**Interviewer:** The target is a phage tail protein from bacteria, or possibly one domain of it.

Its sequence is: MPDPIISFIHAIHLAATAVEVPSETNKMDGVTDAPVNYTADSVDIAYLGQDGGWKRSMTTSKSFQIPISGHHMPEDPTHVLLRDAFLNNETVWLLIVKDADAAPGSQGDRFPVKVTSYEEGRTSTDVVTFSATLSGQGAPSAL

The starting minibinder, 65 residues long, is: SPPMTLEEWHEILAKNALDIAAELRKYPKEKREEAGVKIVKEIAGNYPEKEVRKIVKGIVAIANQ

Co-folded model of the target and the binder:
Amino acid sequence: MPDPIISFIHAIHLAATAVEVPSETNKMDGVTDAPVNYTADSVDIAYLGQDGGWKRSMTTSKSFQIPISGHHMPEDPTHVLLRDAFLNNETVWLLIVKDADAAPGSQGDRFPVKVTSYEEGRTSTDVVTFSATLSGQGAPSAL
Amino acid sequence: SPPMTLEEWHEILAKNALDIAAELRKYPKEKREEAGVKIVKEIAGNYPEKEVRKIVKGIVAIANQ
């Protein structure tokens, strides 16, 4: 089996506006996991007196969610922004940089999101953690 | 047609942010925010002042690089 390319941790940034680009000031440190889960919803359709009762379906919408988690850094502006976005029900933009050396438009994705759940916690070893659900607010765009 | 969502409004400005920042660099630093408010409203239309000021400060930060 050939060795796979080791998956690199993508750079994660959190911004209060869509105009911000990835920078040191909006880099979100402490993130250990931020998968993007895409879903397409559909409905079953059948025409009366057609198809002999065989099922058909049609896609109705697309959505995404990003469960984000890691170590809580309470003085980091991006962690403050995340918590405040939950409390104030405000849209924020998650930036996931997959290839910073690529041309603009091919470096990663910008995800407009609302924070629909937010949790701070402590492991059994007293490590402070955070987790949140980021629910998509329209389509992602390219960085 | 329905009014533009906040996210759509932000996306228009994100696509133009570098051009807006370049225009803002023609102004003294202390005037860039007020100039940015006018330019943002011209490009993407009006939005509540809080939101306009927030996105303009982001573009000014780009311009001040």
């Amino acid at each position: 089996m050939p060795d796979p390319i080791i998956s690199f941790i993508h750079a994660i940034h959190l911004a209060a506006t869509a105009v911000e680009v990835p920078s040191e000031t909006n880099k979100m440190d402490g993130v250990t996991d931020a998968p993007v889960n895409y879903t397409a919803d559909s409905v079953d359709i059948a025409y009366l007196g057609q198809d002999g009762g065989w099922k058909r379906s049609m896609t109705t919408s697309k959505s995404f969610q990003i469960p984000i988690s890691g170590h809580h850094m309470p003085e980091d502006p991006t962690h403050v922004l995340l918590r405040d976005a939950f409390l104030n029900n405000e849209t924020v933009w998650l930036l996931i940089v997959k290839d910073a050396d690529a041309a603009p438009g091919s470096q990663g994705d910008r995800f407009p999101v609302k924070v629909t759940s937010y949790e701070e916690g402590r492991t059994s070893t007293d490590v402070v953690t955070f987790s949140a659900t980021l629910s998509g607010q329209g389509a992602p765009s390219a960085l | 047609s329905p009014p533009m969502t906040l996210e759509e409004w932000h996306e228009i400005l994100a696509k133009n942010a570098l051009d807006i920042a370049a225009e803002l660099r023609k102004y003294p630093k202390e005037k860039r925010e007020e100039a940015g408010v006018k330019i943002v409203k011209e490009i993407a239309g009006n939005y509540p002042e809080k939101e306009v000021r927030k996105i303009v400060k982001g573009i000014v930060a780009i311009a001040n690089q």

Where is the site?

**Designer:** It spans target loop residues Ala16 to Glu20, Glu90, Thr91 and Gln137 to Ala139, plus strand residues Trp93, Arg110, Pro112 and Ser141. Binder helices 1 and 3 face it. All structures and binding outcomes here are computed, not measured.

**Interviewer:** Judge the variant with E7S, H10D and A17T: does binding drop?

**Designer:** Yes, predicted binding drops. In the baseline's helix 1, Glu7 hydrogen-bonds to target Thr91, His10 lies against target Trp93, and Ala17 meets target Val19. The variant has no reliable placement, and no single substitution can be blamed.

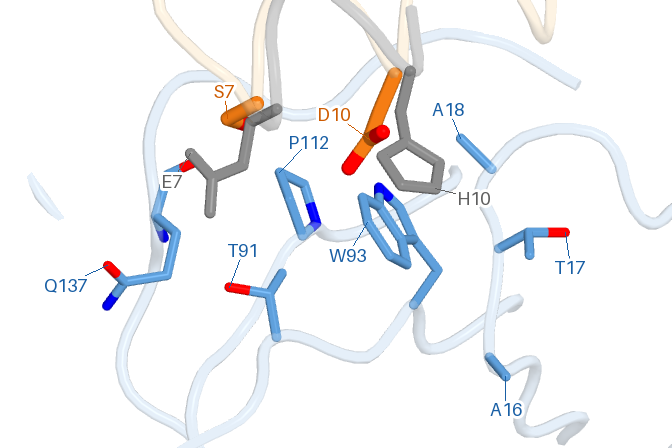
E7S and H10D overlaid on the baseline pose near target Thr91 and Trp93, with old side chains gray, new ones orange and target residues blue. Only one of the repeated predictions is pictured each time, with dashes for its possible hydrogen bonds; the text follows the consensus of the predictions, so the two can differ.

**Interviewer:** How would binding shift with K54L?

**Designer:** It would likely weaken. Lys54 on helix 3 only grazes target Ala16, Thr17 and Glu90. Leucine removes a positive charge near that glutamate, which may matter, though the variant's pose is uncertain.

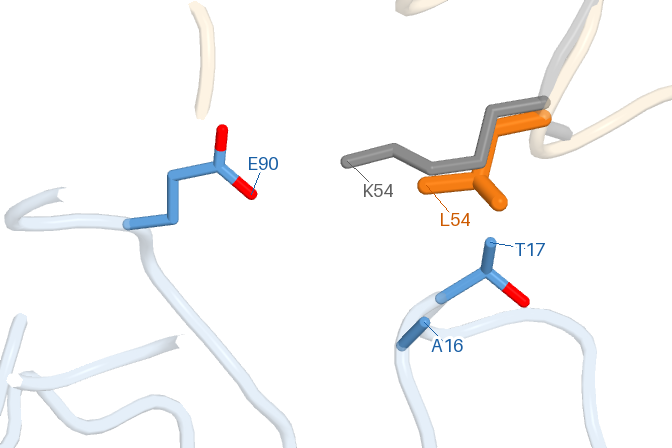
K54L overlaid near target Ala16, Thr17 and Glu90.

**Interviewer:** Does A14G with I55L outperform the baseline?

**Designer:** No, it is predicted to underperform, with no clear pose. Binder Ala14 and Ile55 meet target Val19 from different helices. Glycine may destabilize helix 1, or leucine's different branching may spoil the fit.

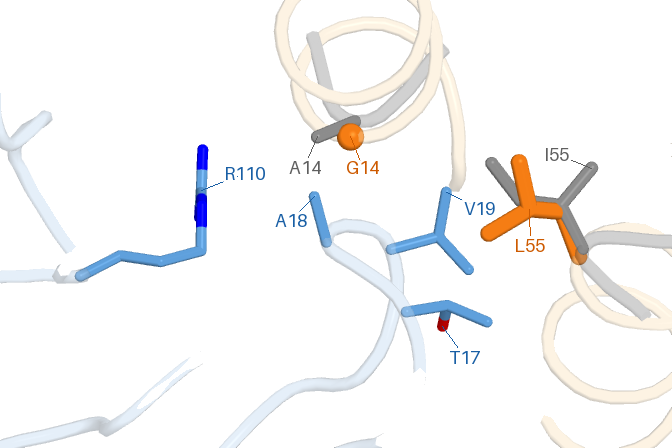
A14G and I55L overlaid near target Ala18 and Val19.

**Interviewer:** Predict the consequence of A14L with A17V.

**Designer:** Probably weaker engagement. Both binder alanines rest against target Val19, and Ala14 also meets target Ala18. Larger side chains may not fit, though no dependable structure shows this.

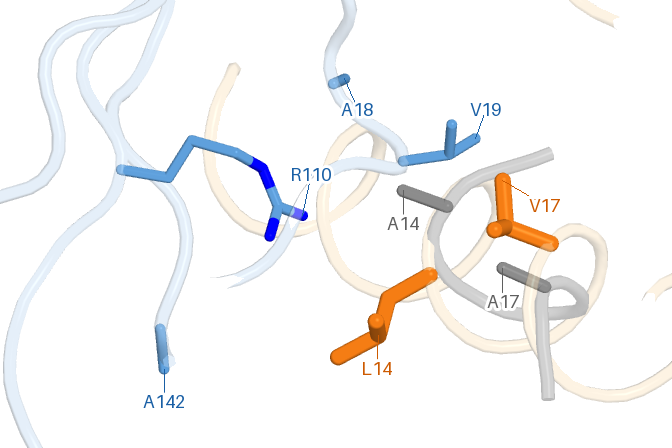
A14L and A17V overlaid near target Ala18 and Val19.

**Interviewer:** With E7L, is binding tightened or loosened?

**Designer:** Seemingly neither, by prediction, so the baseline stays. Leucine keeps contact with target Gln137 but loses the hydrogen bond to Thr91, while binder Glu11 loses its links to target Arg110 and Ser141. Those polar contacts appear dispensable in this variant.

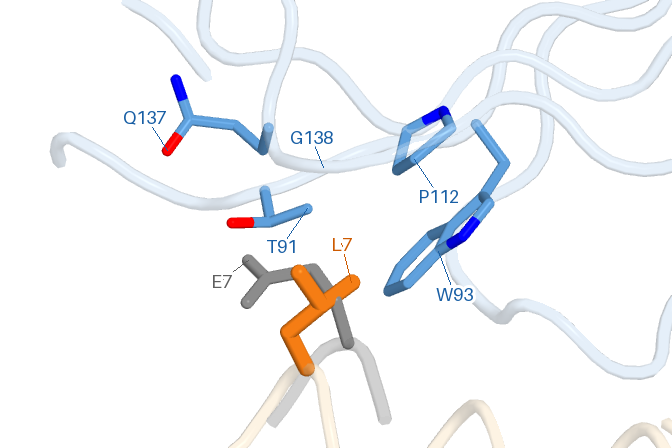
E7L beside target Thr91 and Gln137.

**Interviewer:** Judge A14Q, A17Q and R53K together: does binding drop?

**Designer:** Yes, modelled binding drops, and the pose becomes unclear. Binder Arg53 has no steady target contact, so I suspect the glutamines crowd target Val19, where the alanines fit.

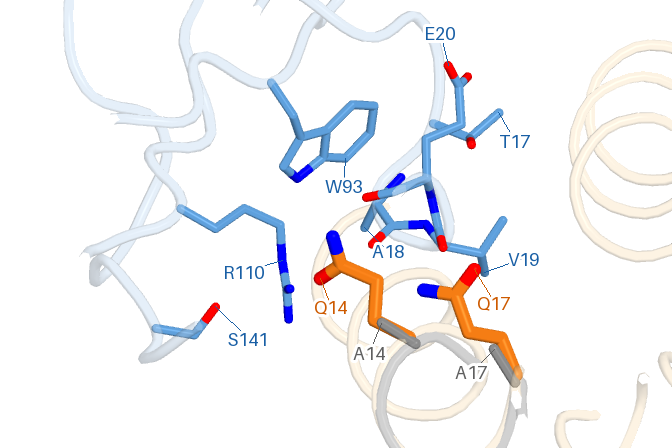
A14Q and A17Q overlaid near target Ala18 and Val19.

**Interviewer:** How would binding shift with L6Y, L13M and I55Y?

**Designer:** It would likely weaken. Binder Leu6 skims target Thr91, while Leu13 skims target Val19 and Ile55 presses against it. Added bulk could be responsible, but the variant cannot be placed reliably.

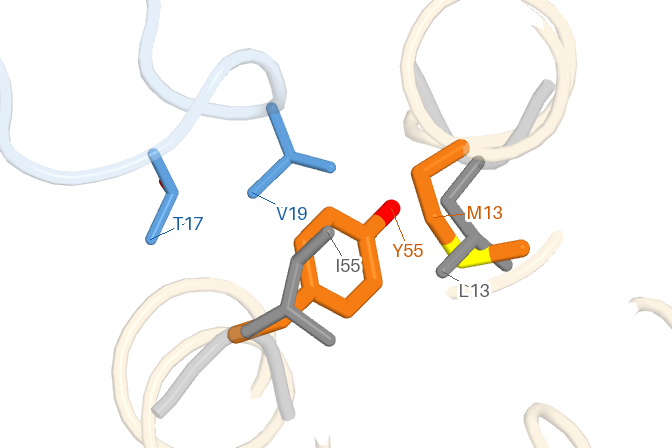
I55Y and L13M overlaid near target Thr17 and Val19.

**Interviewer:** Is it correct that E7L with K54N outperforms the baseline?

**Designer:** No, it underperforms in the prediction, without a settled pose. E7L alone is neutral, which points to the loss of binder Lys54 and, again, perhaps its charge near target Glu90.

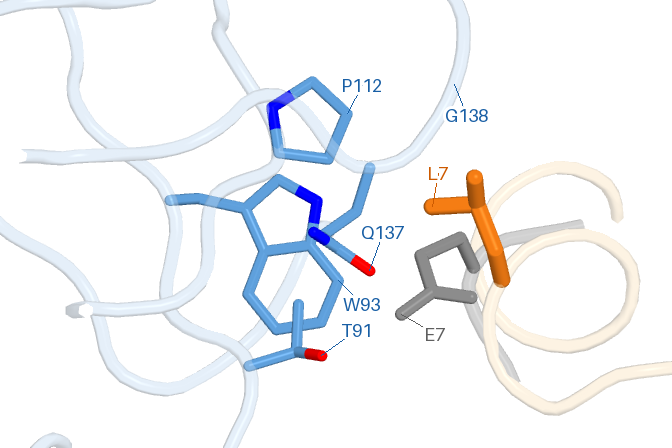
E7L near target Thr91, Pro112 and Gln137.

**Interviewer:** Predict the consequence of H10D alone.

**Designer:** Probably weaker engagement, with no trustworthy pose. Binder His10 nestles against target Thr17, Ala18 and Trp93 and hydrogen-bonds to the Ala18 backbone. Short, charged aspartate presumably cannot replace that ring.

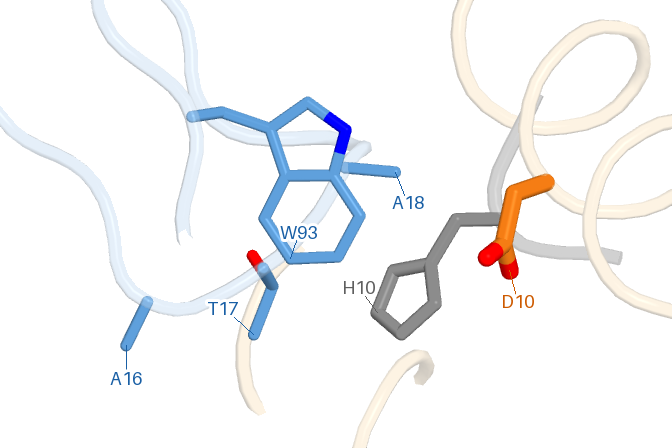
H10D beside target Thr17, Ala18 and Trp93.

**Interviewer:** With L13Y, K50I and I62M, is binding tightened or loosened?

**Designer:** Loosened, by the look of the prediction. Isoleucine cannot keep binder Lys50's salt bridge to target Glu90. Binder Leu13 and Ile62 only brush target Val19, but with the pose unresolved, their substitutions remain suspects too.

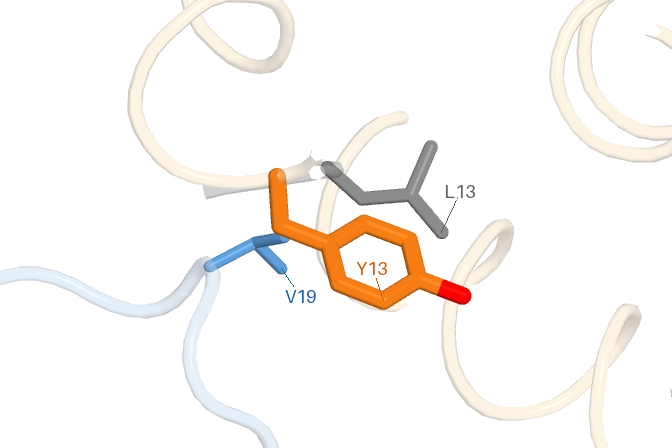
L13Y overlaid near target Val19.

**Interviewer:** Judge G58D: does binding drop?

**Designer:** Yes, it is expected to drop. Gly58 on helix 3 lies just within reach of target Val19. A carboxylate may be unwelcome beside that hydrophobic side chain, although its placement is uncertain.

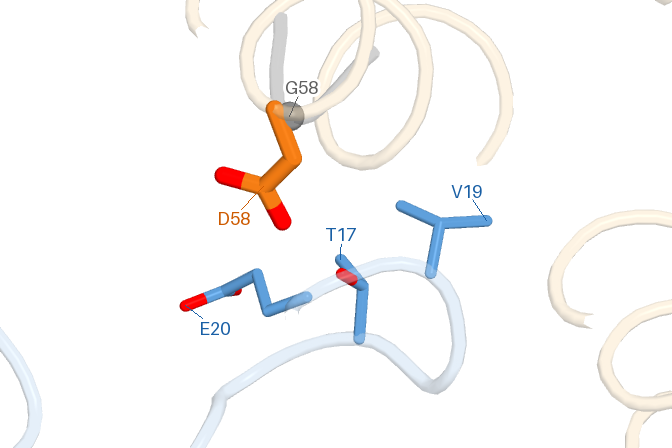
G58D overlaid near target Thr17, Val19 and Glu20.

**Interviewer:** How would binding shift with K50R?

**Designer:** It would probably strengthen, and this becomes the baseline. Arginine on helix 3 keeps lysine's salt bridge to target Glu90. The contact is the same, so it doesn't explain the gain.

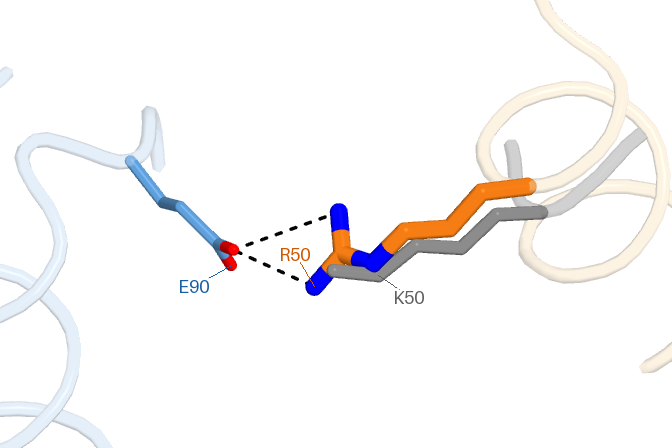
K50R beside target Glu90.

**Interviewer:** Does E7N outperform that baseline?

**Designer:** No, it is predicted to fall far short. Binder Glu7 hydrogen-bonds to target Thr91 and touches Pro112 and Gln137. Shorter asparagine may miss those contacts in this background; no convincing pose emerges.

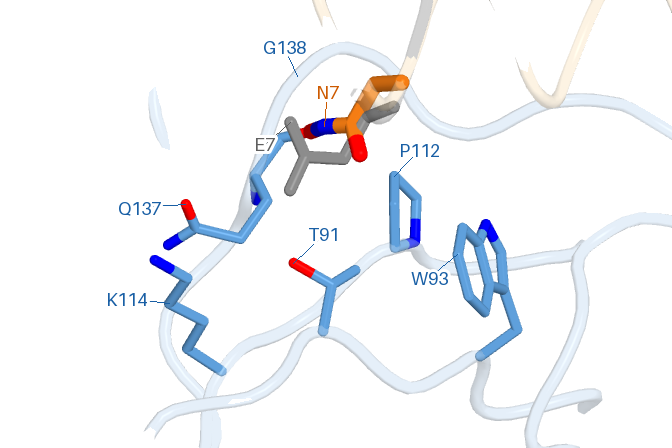
E7N near target Thr91, Pro112 and Gln137.

**Interviewer:** Predict the consequence of E7N, G58S and I59M together.

**Designer:** Probably much stronger engagement, and all three enter the baseline. Binder Asn7 hydrogen-bonds to target Trp93 instead of Thr91, and Ser58 adds a hydrogen bond to target Thr17. Met59 keeps isoleucine's contact with target Val19, which binder Ile62 now joins as Ala17 recedes. The gain comes despite binder Glu51 nearing the like-charged target Glu90. Since E7N alone does poorly, its effect seems to depend on its companions.

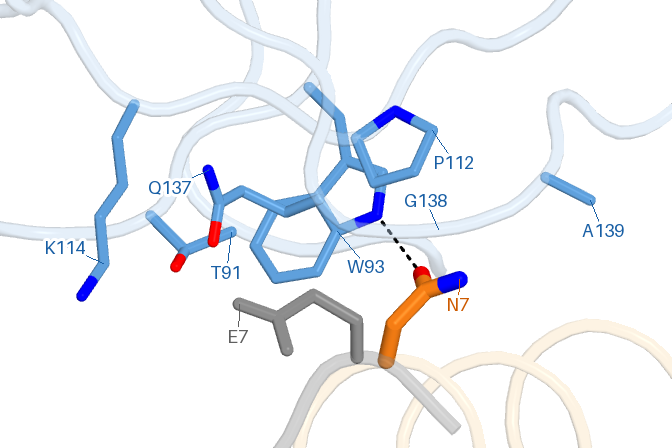
E7N beside target Thr91, Trp93 and Pro112.

**Interviewer:** With L13R, A17V and S58R, is binding tightened or loosened?

**Designer:** Greatly loosened, the prediction suggests, with no firm pose. The binder gives up the serine hydroxyl bonded to target Thr17, and positions 13 and 17 border target Val19. Long, charged arginines plausibly suit that patch poorly.

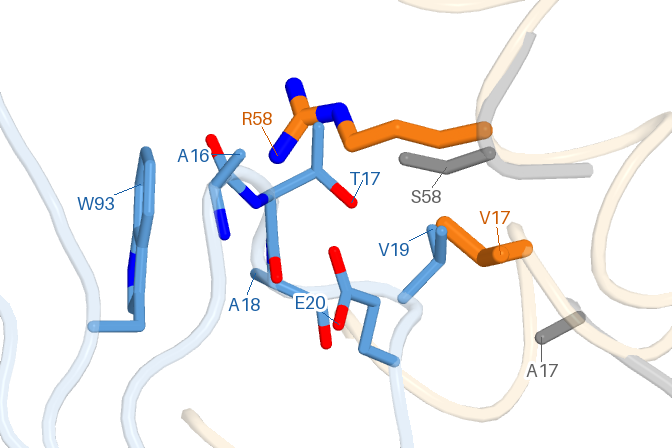
S58R and A17V overlaid near target Thr17 and Val19.

**Interviewer:** Judge L6M with L13V: does binding drop?

**Designer:** Yes, computed binding drops sharply. Met6 and Val13 contact target Thr91 and Val19, respectively, more fully than the leucines do. However, binder Asn7 trades its hydrogen bond with target Trp93 for one with the Gln137 backbone, possibly a costly exchange.

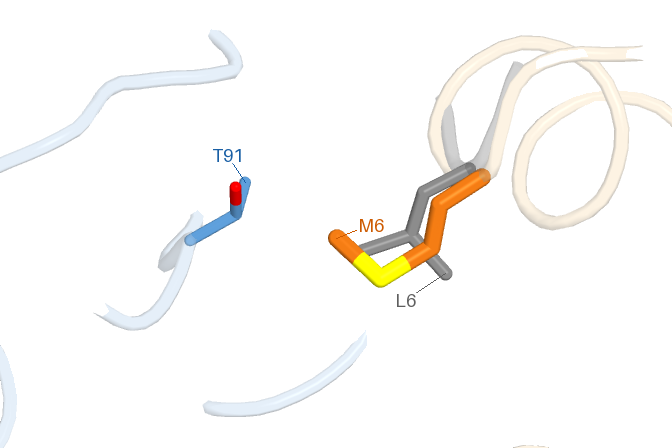
L6M beside target Thr91.

**Interviewer:** How would binding shift with H10V?

**Designer:** It would likely weaken greatly, and the pose is in doubt. Valine offers neither histidine's ring against target Trp93 nor its side-chain hydrogen bond to target Ala18. Hydrophobicity alone seems insufficient here.

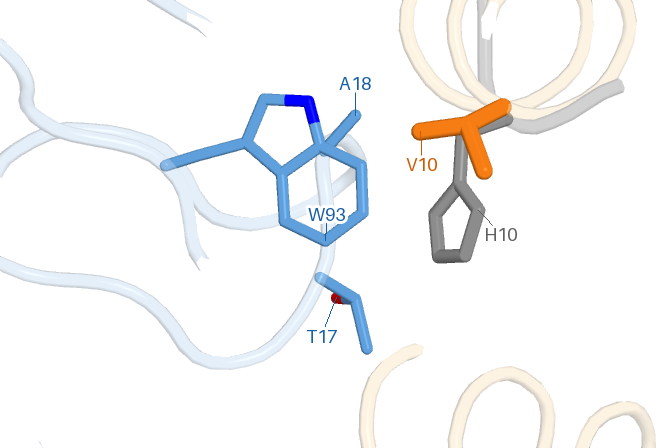
H10V overlaid near target Thr17, Ala18 and Trp93.

**Interviewer:** Is it correct that M59Y outperforms the baseline?

**Designer:** No, its predicted binding is far weaker. Tyrosine still touches target Val19, but binder Ile62 no longer does. The rigid ring may disturb packing that flexible methionine allows.

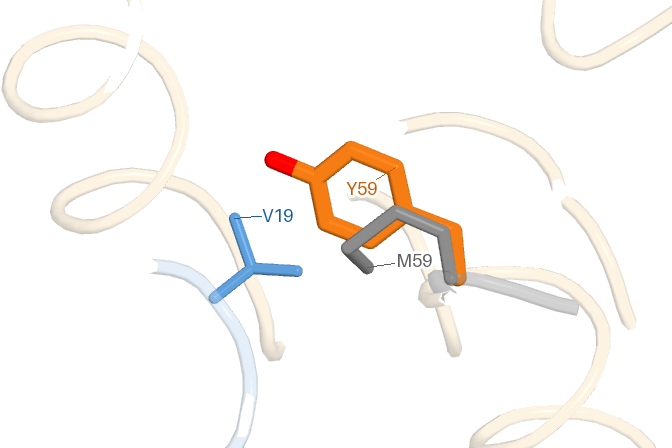
M59Y beside target Val19.

**Interviewer:** Predict the consequence of L13V with R50K.

**Designer:** Probably stronger engagement, so both are kept. Val13 settles against target Val19, which leucine only grazes, and Lys50 retains the salt bridge to target Glu90. Arginine's earlier advantage suggests valine supplies the gain, and that L6M drives the loss when paired with it, but neither is isolated.

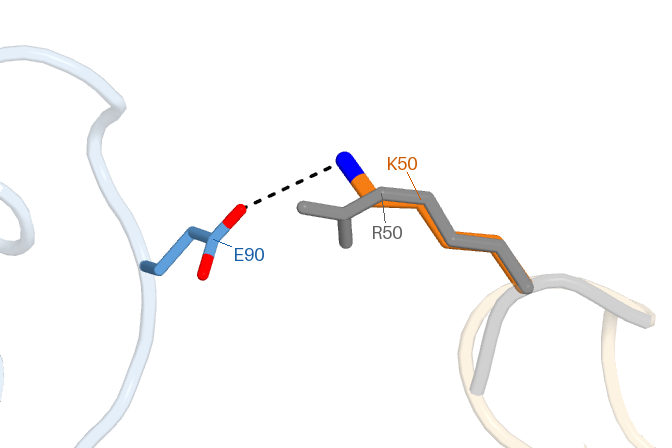
R50K beside target Glu90.

**Interviewer:** Which design is best overall?

**Designer:** This last variant, carrying E7N, L13V, G58S and I59M. It is predicted to bind far better than the start, with a confidently modelled interface.

Its sequence is: SPPMTLNEWHEIVAKNALDIAAELRKYPKEKREEAGVKIVKEIAGNYPEKEVRKIVKSMVAIANQ

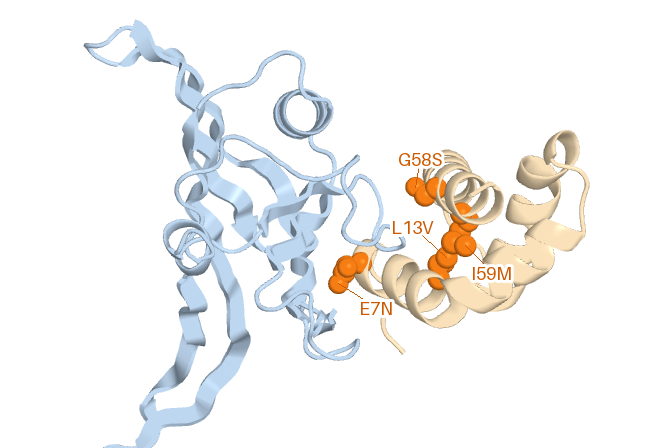
The final complex, with the target pale blue, the binder pale orange and side chains that differ from the start as orange spheres.

**Interviewer:** What does this target want from a binder?

**Designer:** The predictions favor a close-fitting hydrophobic cradle for target Val19, built from binder Val13, Ala14, Ile55, Met59 and Ile62. Beside it, they favor histidine at 10 against target Ala18 and Trp93, and a small hydroxyl at 58 for target Thr17. Asn7 bonds to target Trp93, but is favored only in company with Ser58 and Met59.

Complementary charges complete the interface: lysine or arginine at 50 and lysine at 54 pair with target Glu90, and binder Glu11 pairs with target Arg110, though that link looks less essential.

The predictions disfavor aspartate or valine at 10, neutral replacements for Lys54, aspartate at 58 and tyrosine at 59. Replacing Ala14 or Ile55, enlarging Ala17, changing Leu6 and putting arginine at 13 or 58 also look risky, although that evidence comes only from combined substitutions.